# Fitting a nanobody to a Pcc1-like subunit

An exposed tyrosine marks this site on the KEOPS complex Pcc1-like subunit from a Candidatus Bathyarchaeota archaeon. It sits on a strand, near a helical surface rich in positive charge.

Target sequence: MGNSKMRAHAVVHLDFPSQKQSKIMLKALRPETRTMSARRSRVYIEGRGKTLIIRFEAEDTSALRASINSFLRWVFLTKTVLKSVDKFQFADK

Starting nanobody (VHH): QVQLVESGGGLVQAGGSLRLSCAASRRLSRSVAVAWFRQAPGKEREFVAKISRVLRETTYGDSVKGRFTISRDNAEYLVYLQMDSLKPEDTAVYYCAAREYGGWLDEPEEYDYWGQGTQVTVSS

Numbering is sequential along each chain, with no antibody scheme. All structures and binding outcomes here are computed predictions, not laboratory measurements.

Initially, the binder's CDR1 and CDR2 loops meet around target Y44, while CDR3 reaches the helical surface and hydrogen-bonds to the backbone of target I45 and G47. Each change is made to the working design, the best binder so far.

## 1. S31R/K50E/L55Y

What follows from changing CDR1 and CDR2 together?

Prediction: S31R/K50E/L55Y is predicted to bind far worse. Binder K50 forms a salt bridge with target E46, whereas E50 puts like charges together. Binder R31 reaches target S37 and binder Y55 reaches target H9, but the pose shifts. Repulsion is plausible, though no single change can be blamed.

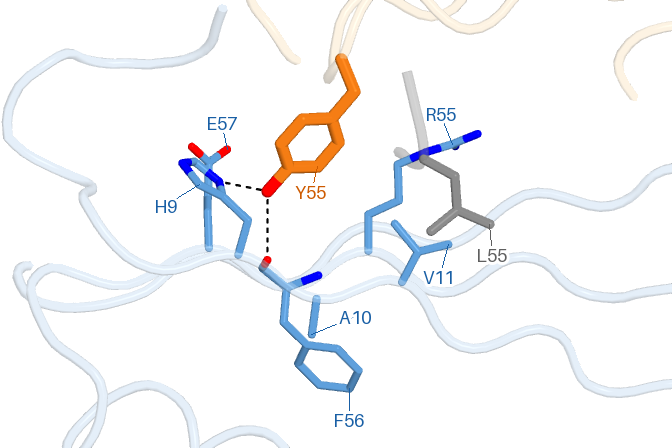
L55Y near target H9, R55 and F56, with the old binder laid onto the new pose; the old side chain is gray, the new one orange and target residues blue. Dashes in these pictures mark polar contacts in a single prediction; the text goes by what most predictions agree on, which may be fewer bonds.

## 2. Y101D

How does aspartate compare with tyrosine in CDR3?

Prediction: Y101D comes out behind. Aspartate forms a salt bridge with target R34 but gives up the tyrosine's packing against target T33 and S37 and its backbone bond to I45. The charge pair apparently does not cover those losses here.

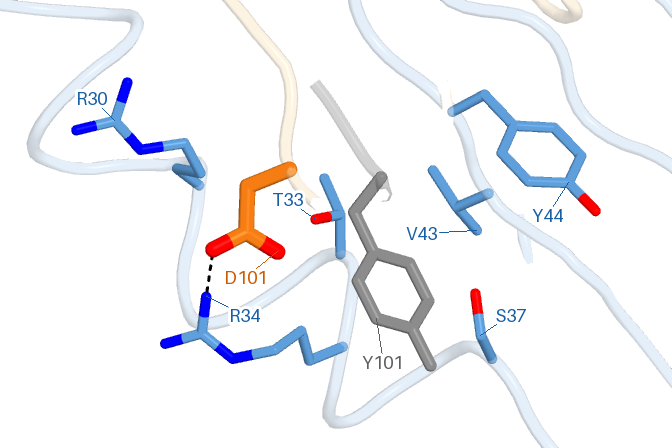
Y101D beside target R30, T33, R34 and S37.

## 3. Y101D/W104F/L105I

What if that aspartate comes with two hydrophobic swaps in CDR3?

Prediction: Y101D/W104F/L105I is a better predicted binder and becomes the working design. Binder D101 pairs with target R34. The smaller F104 ring keeps much of the tryptophan's seat, including target S22, K23 and L26, while binder I105 still rests against target E46. Since Y101D alone falls behind, the two swaps make the difference, but their shares are unknown.

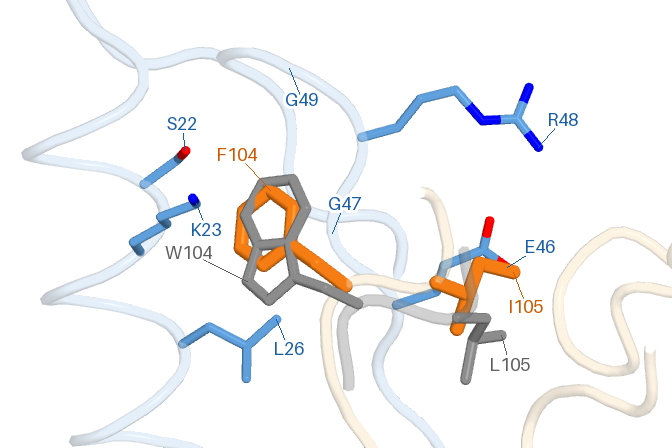
W104F/L105I among target S22, K23, L26 and E46.

## 4. S52P

What does proline do in place of this CDR2 serine?

Prediction: S52P is predicted to impair binding. The serine hydrogen-bonds to target E46, while proline has no hydroxyl and finds no lasting partner. Binder R56 also loses its salt bridge to target E57, suggesting a wider disturbance of the loop.

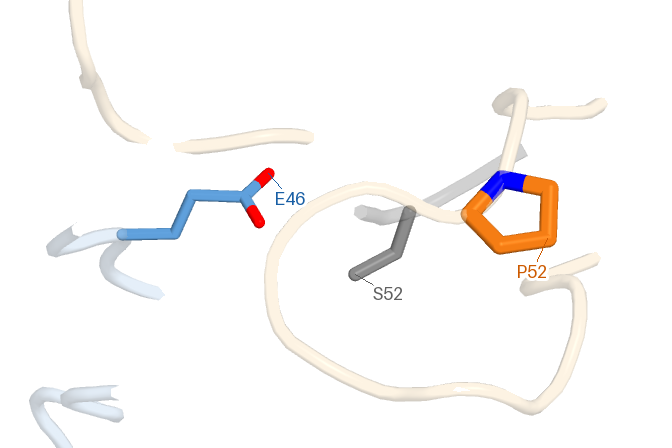
S52P beside target E46.

## 5. R30E/G103L/I105F

How does a CDR1 charge reversal combine with a bulkier CDR3?

Prediction: R30E/G103L/I105F brings a large predicted loss. Beforehand, binder R30 hydrogen-bonds to target S37, binder G103 to the backbone of target I45 and G47, and binder I105 touches target E46. The new design cannot be placed reliably, so crowding at the strand is only a possibility.

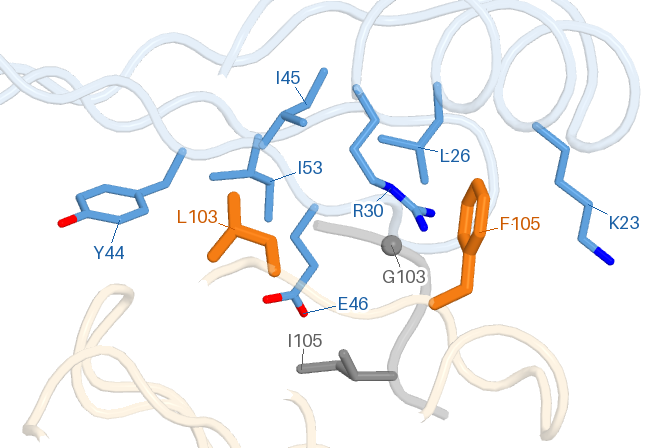
G103L/I105F near target L26, I45 and E46.

## 6. E107D

Does shortening a CDR3 acid by one carbon matter?

Prediction: E107D is predicted to bind much worse. Unlike the glutamate, which has no stable partner, aspartate forms a salt bridge with target K23. However, the pose shifts, parting binder R53 from target Y44 and binder V54 from target E46 and I53. That packing may outweigh the new bridge.

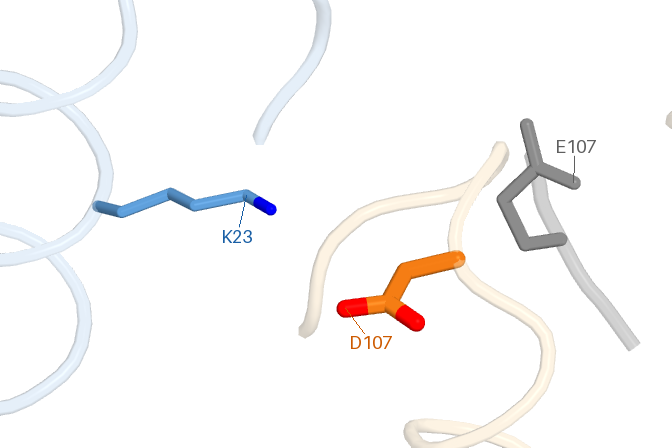
E107D beside target K23.

## 7. R56L/G102D/G103Y

What happens when a CDR2 arginine and both CDR3 glycines are replaced?

Prediction: R56L/G102D/G103Y comes out far behind. In the working design, binder R56 pairs with target E57, and the glycines make backbone hydrogen bonds to target R30, I45 and G47. No dependable arrangement emerges afterward, leaving the cause unresolved.

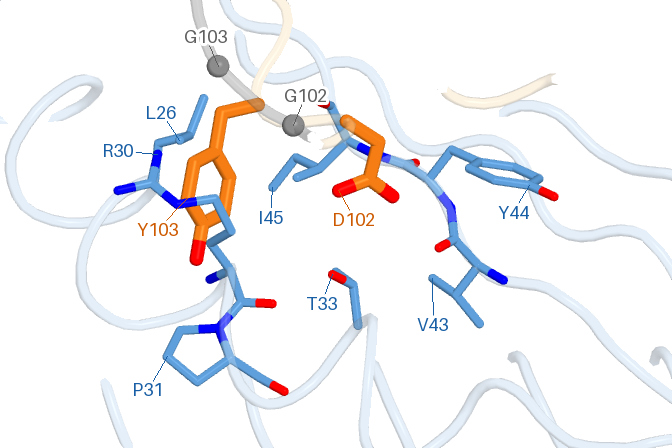
G102D/G103Y laid onto the earlier design's pose, near target L26, R30 and I45.

## 8. V32P

How does proline fare in CDR1?

Prediction: V32P is a much poorer predicted binder. Valine lies against target Y44, whereas proline only grazes target I45. Binder G103 also loses its backbone bond to I45. Lost packing and proline's constrained backbone may both contribute.

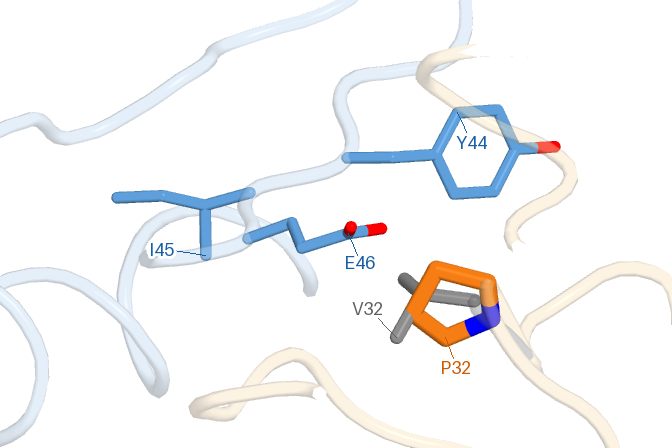
V32P near target Y44, I45 and E46.

## 9. I105G

What comes of removing this CDR3 side chain?

Prediction: I105G is predicted to impair binding sharply. Isoleucine presses against target E46, but glycine makes no lasting contact. The branched side chain probably both covers the strand and limits the loop's motion.

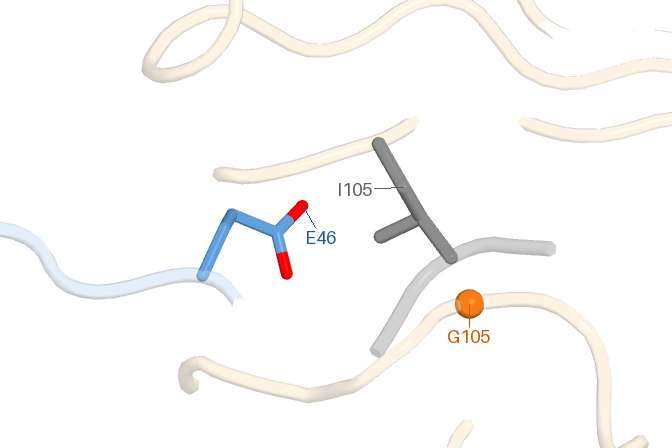
I105G beside target E46.

## 10. R99M

What if a CDR3 arginine becomes a neutral methionine?

Prediction: R99M is predicted to improve binding and is carried forward. The arginine sits near another positive charge, target R30. Methionine has no regular target contact, so relief of repulsion is a likely explanation. Binder I105 also gains a backbone bond to target G47, and binder E107 a hydrogen bond to target Q19, although binder G103 releases target I45.

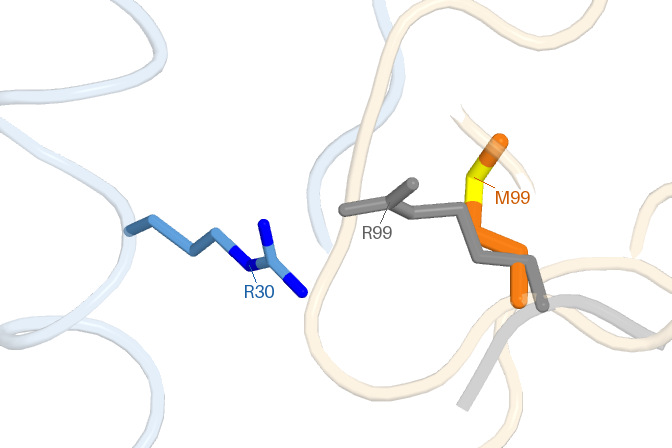
R99M beside target R30.

## 11. D112V

How does valine compare with aspartate near the end of CDR3?

Prediction: D112V comes out ahead and joins the working design. The aspartate's salt bridge to target R30 disappears, and valine makes no stable contact in its place. The binder's own R30 gains packing against target Y44, but the contacts do not clearly explain the gain.

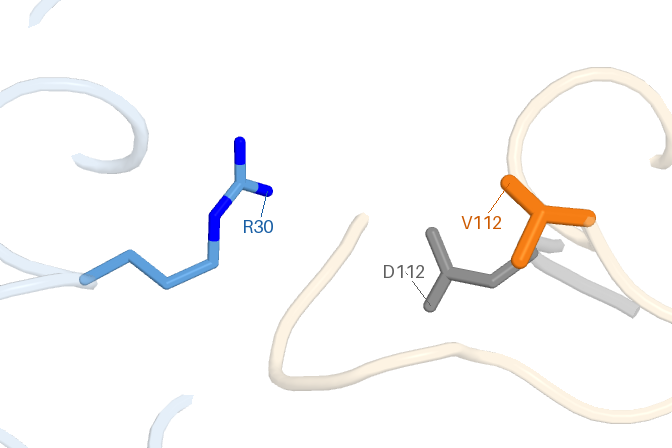
D112V beside target R30.

## 12. L55E

What does an acid do at this CDR2 leucine?

Prediction: L55E is predicted to bind far worse. Glutamate keeps the leucine's contact with target I53, adds V11 and hydrogen-bonds to H13. Meanwhile, binder R30 loses its hydrogen bonds to target T33, S37 and V43. Those losses, or the cost of placing a charge against hydrophobic residues, may outweigh the additions.

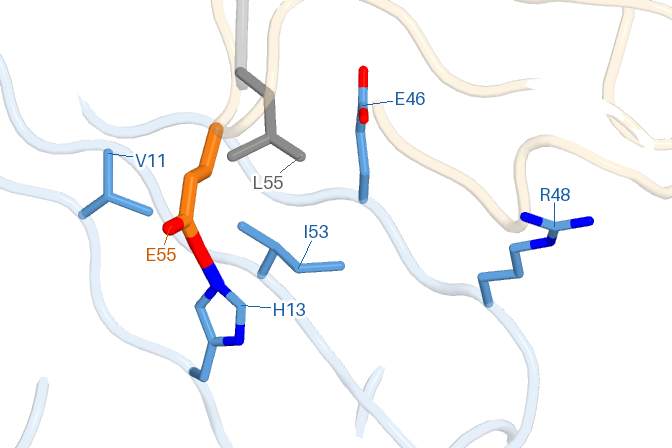
L55E among target V11, H13 and I53.

## 13. R30E

What does the CDR1 charge reversal do alone?

Prediction: R30E gives a predicted loss. The binder's arginine lies against target Y44 and hydrogen-bonds to T33, S37 and the V43 backbone. Glutamate merely brushes Y44, probably because it is shorter and cannot donate those bonds.

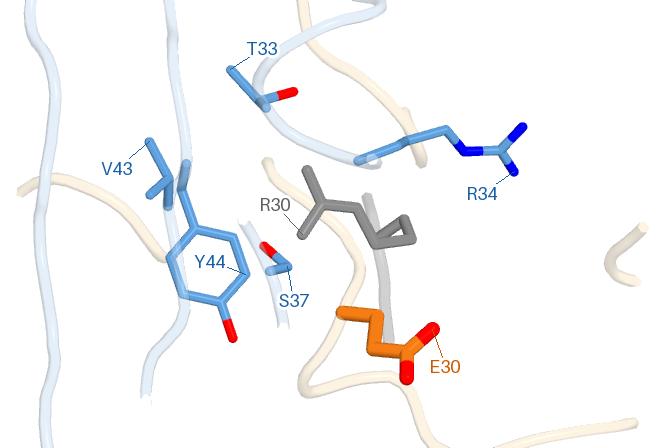
Binder R30E near target T33, S37, V43 and Y44.

## 14. D101W

How does a large aromatic ring fare at binder position 101?

Prediction: D101W falls far behind. Tryptophan touches target R30 and R34 but cannot keep the aspartate's salt bridge to R34. Binder R30 also loses contacts with target T33, V43 and Y44, so the bulk may unsettle CDR1.

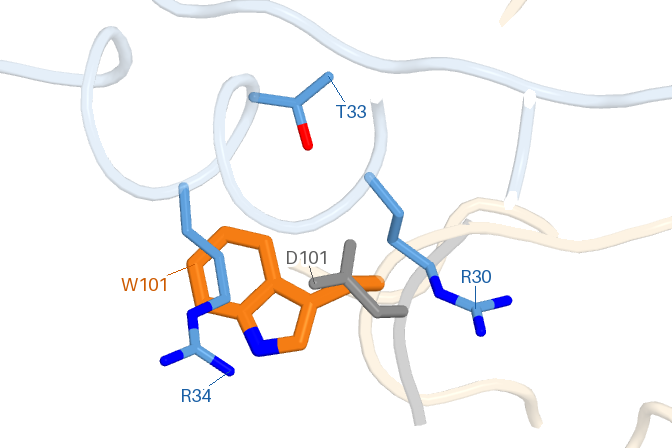
D101W beside target R30, T33 and R34.

## 15. V54F

What if this CDR2 valine grows into phenylalanine?

Prediction: V54F is predicted to impair binding greatly. Valine nestles against two target strands, touching Y44 through E46 and I53 through R55. Phenylalanine instead meets target V11, Y44, R55 and E57 in a shifted pose, suggesting that the original space is too small for it.

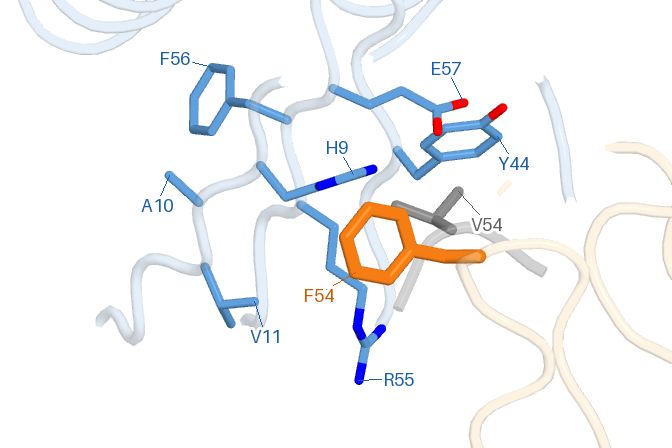
V54F near target V11, Y44, R55 and E57, with the old binder laid onto the new pose.

## 16. G103S/F104L/I105T

What results from rewriting three consecutive CDR3 residues?

Prediction: G103S/F104L/I105T is a far poorer predicted binder. The original segment makes backbone bonds to target G47 and sets its ring against target K23, L26 and L52. The replacement has no trustworthy placement, so contacts cannot show which change matters most.

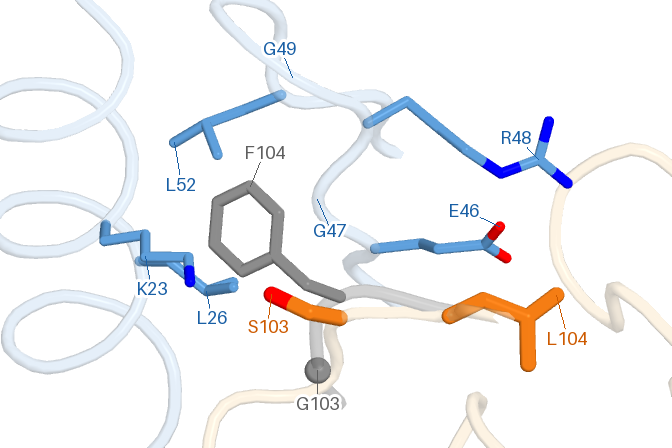
G103S/F104L near target K23, L26, G47 and L52.

## 17. D101Y

What happens when the starting tyrosine returns?

Prediction: D101Y is predicted to bind worse. Tyrosine touches target R30 and R34 without the salt bridge, and binder R30 loses its hydrogen bonds. Design 2 favors tyrosine over aspartate, so the preference here appears to depend on the surrounding binder residues.

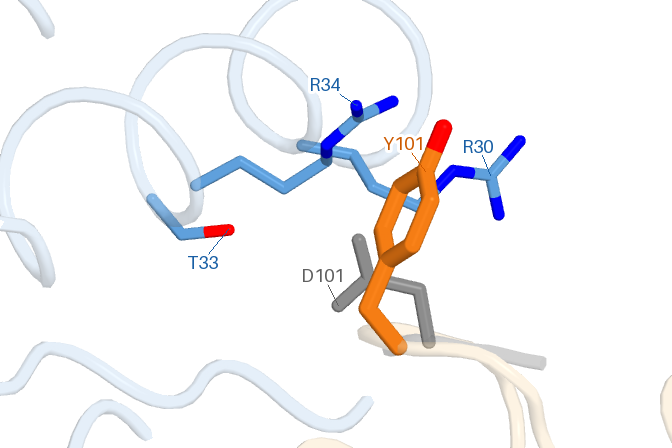
D101Y beside target R30, T33 and R34.

## 18. G103L

What does leucine at binder position 103 do by itself?

Prediction: G103L produces a large predicted loss. The backbone bond to target G47 survives, but binder V54 loses packing against target I45, as does binder D101 against target R30. Added bulk may disturb the fit, though these modest differences hardly explain the size of the loss.

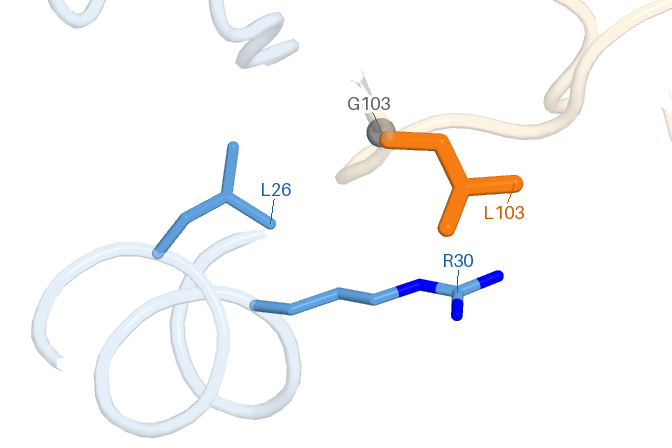
G103L near target L26 and R30.

## 19. S29H

How does histidine compare with serine at the CDR1 rim of the interface?

Prediction: S29H comes out behind. Serine only skims target Y44, and histidine has no persistent contact, so the interface offers little explanation.

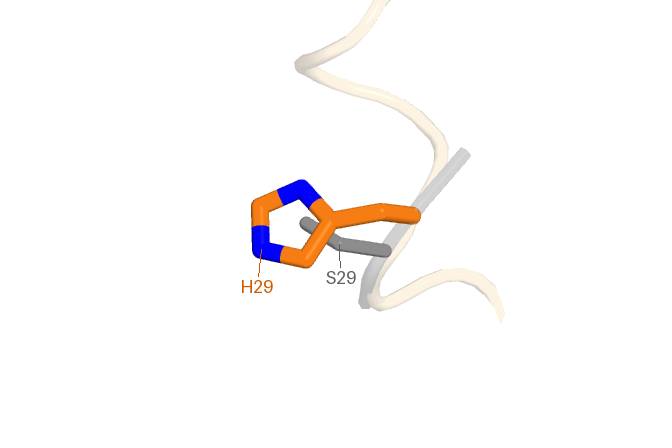
S29H, with no target residue close enough to be drawn.

## What the target wants

The best design overall is design 11, carrying R99M/Y101D/W104F/L105I/D112V. It is predicted to bind far better than the start, and its interface is modelled with confidence.

Final sequence: QVQLVESGGGLVQAGGSLRLSCAASRRLSRSVAVAWFRQAPGKEREFVAKISRVLRETTYGDSVKGRFTISRDNAEYLVYLQMDSLKPEDTAVYYCAAMEDGGFIDEPEEYVYWGQGTQVTVSS

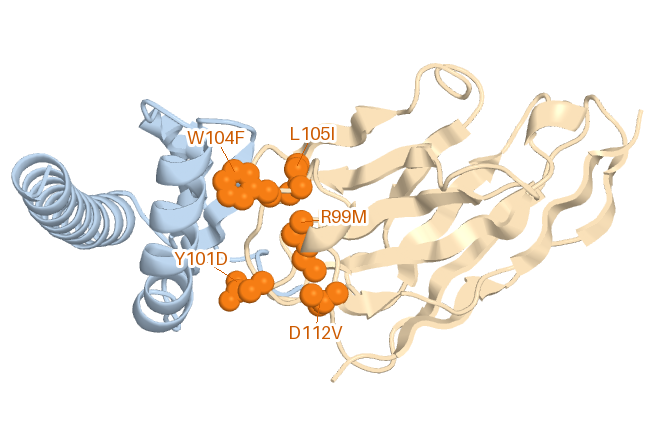
The whole final complex, with the target pale blue, the binder pale orange and side chains that differ from the start as orange spheres.

On the target's strands, the predictions favor modest hydrophobic side chains: binder V32 against target Y44, binder V54 across two strands, binder L55 against target I53 and binder I105 over target E46. Hydrogen-bond donors complete the fit, with binder S52 meeting target E46 and binder R30 reaching target T33, S37 and V43.

Toward the helical surface, they favor glycine at binder position 103, bonded to target G47, and retain an aromatic ring at 104 against target K23 and L26. In this loop context they prefer aspartate at 101, facing target R34, and neutral residues at 99 and 112.

The predictions argue against proline at binder positions 32 and 52, extra bulk at 54 and 103, acids at 30 and 55, and stripping the side chain from 105. They also disfavor shortening binder E107, where a new salt bridge comes with lost packing on the strands.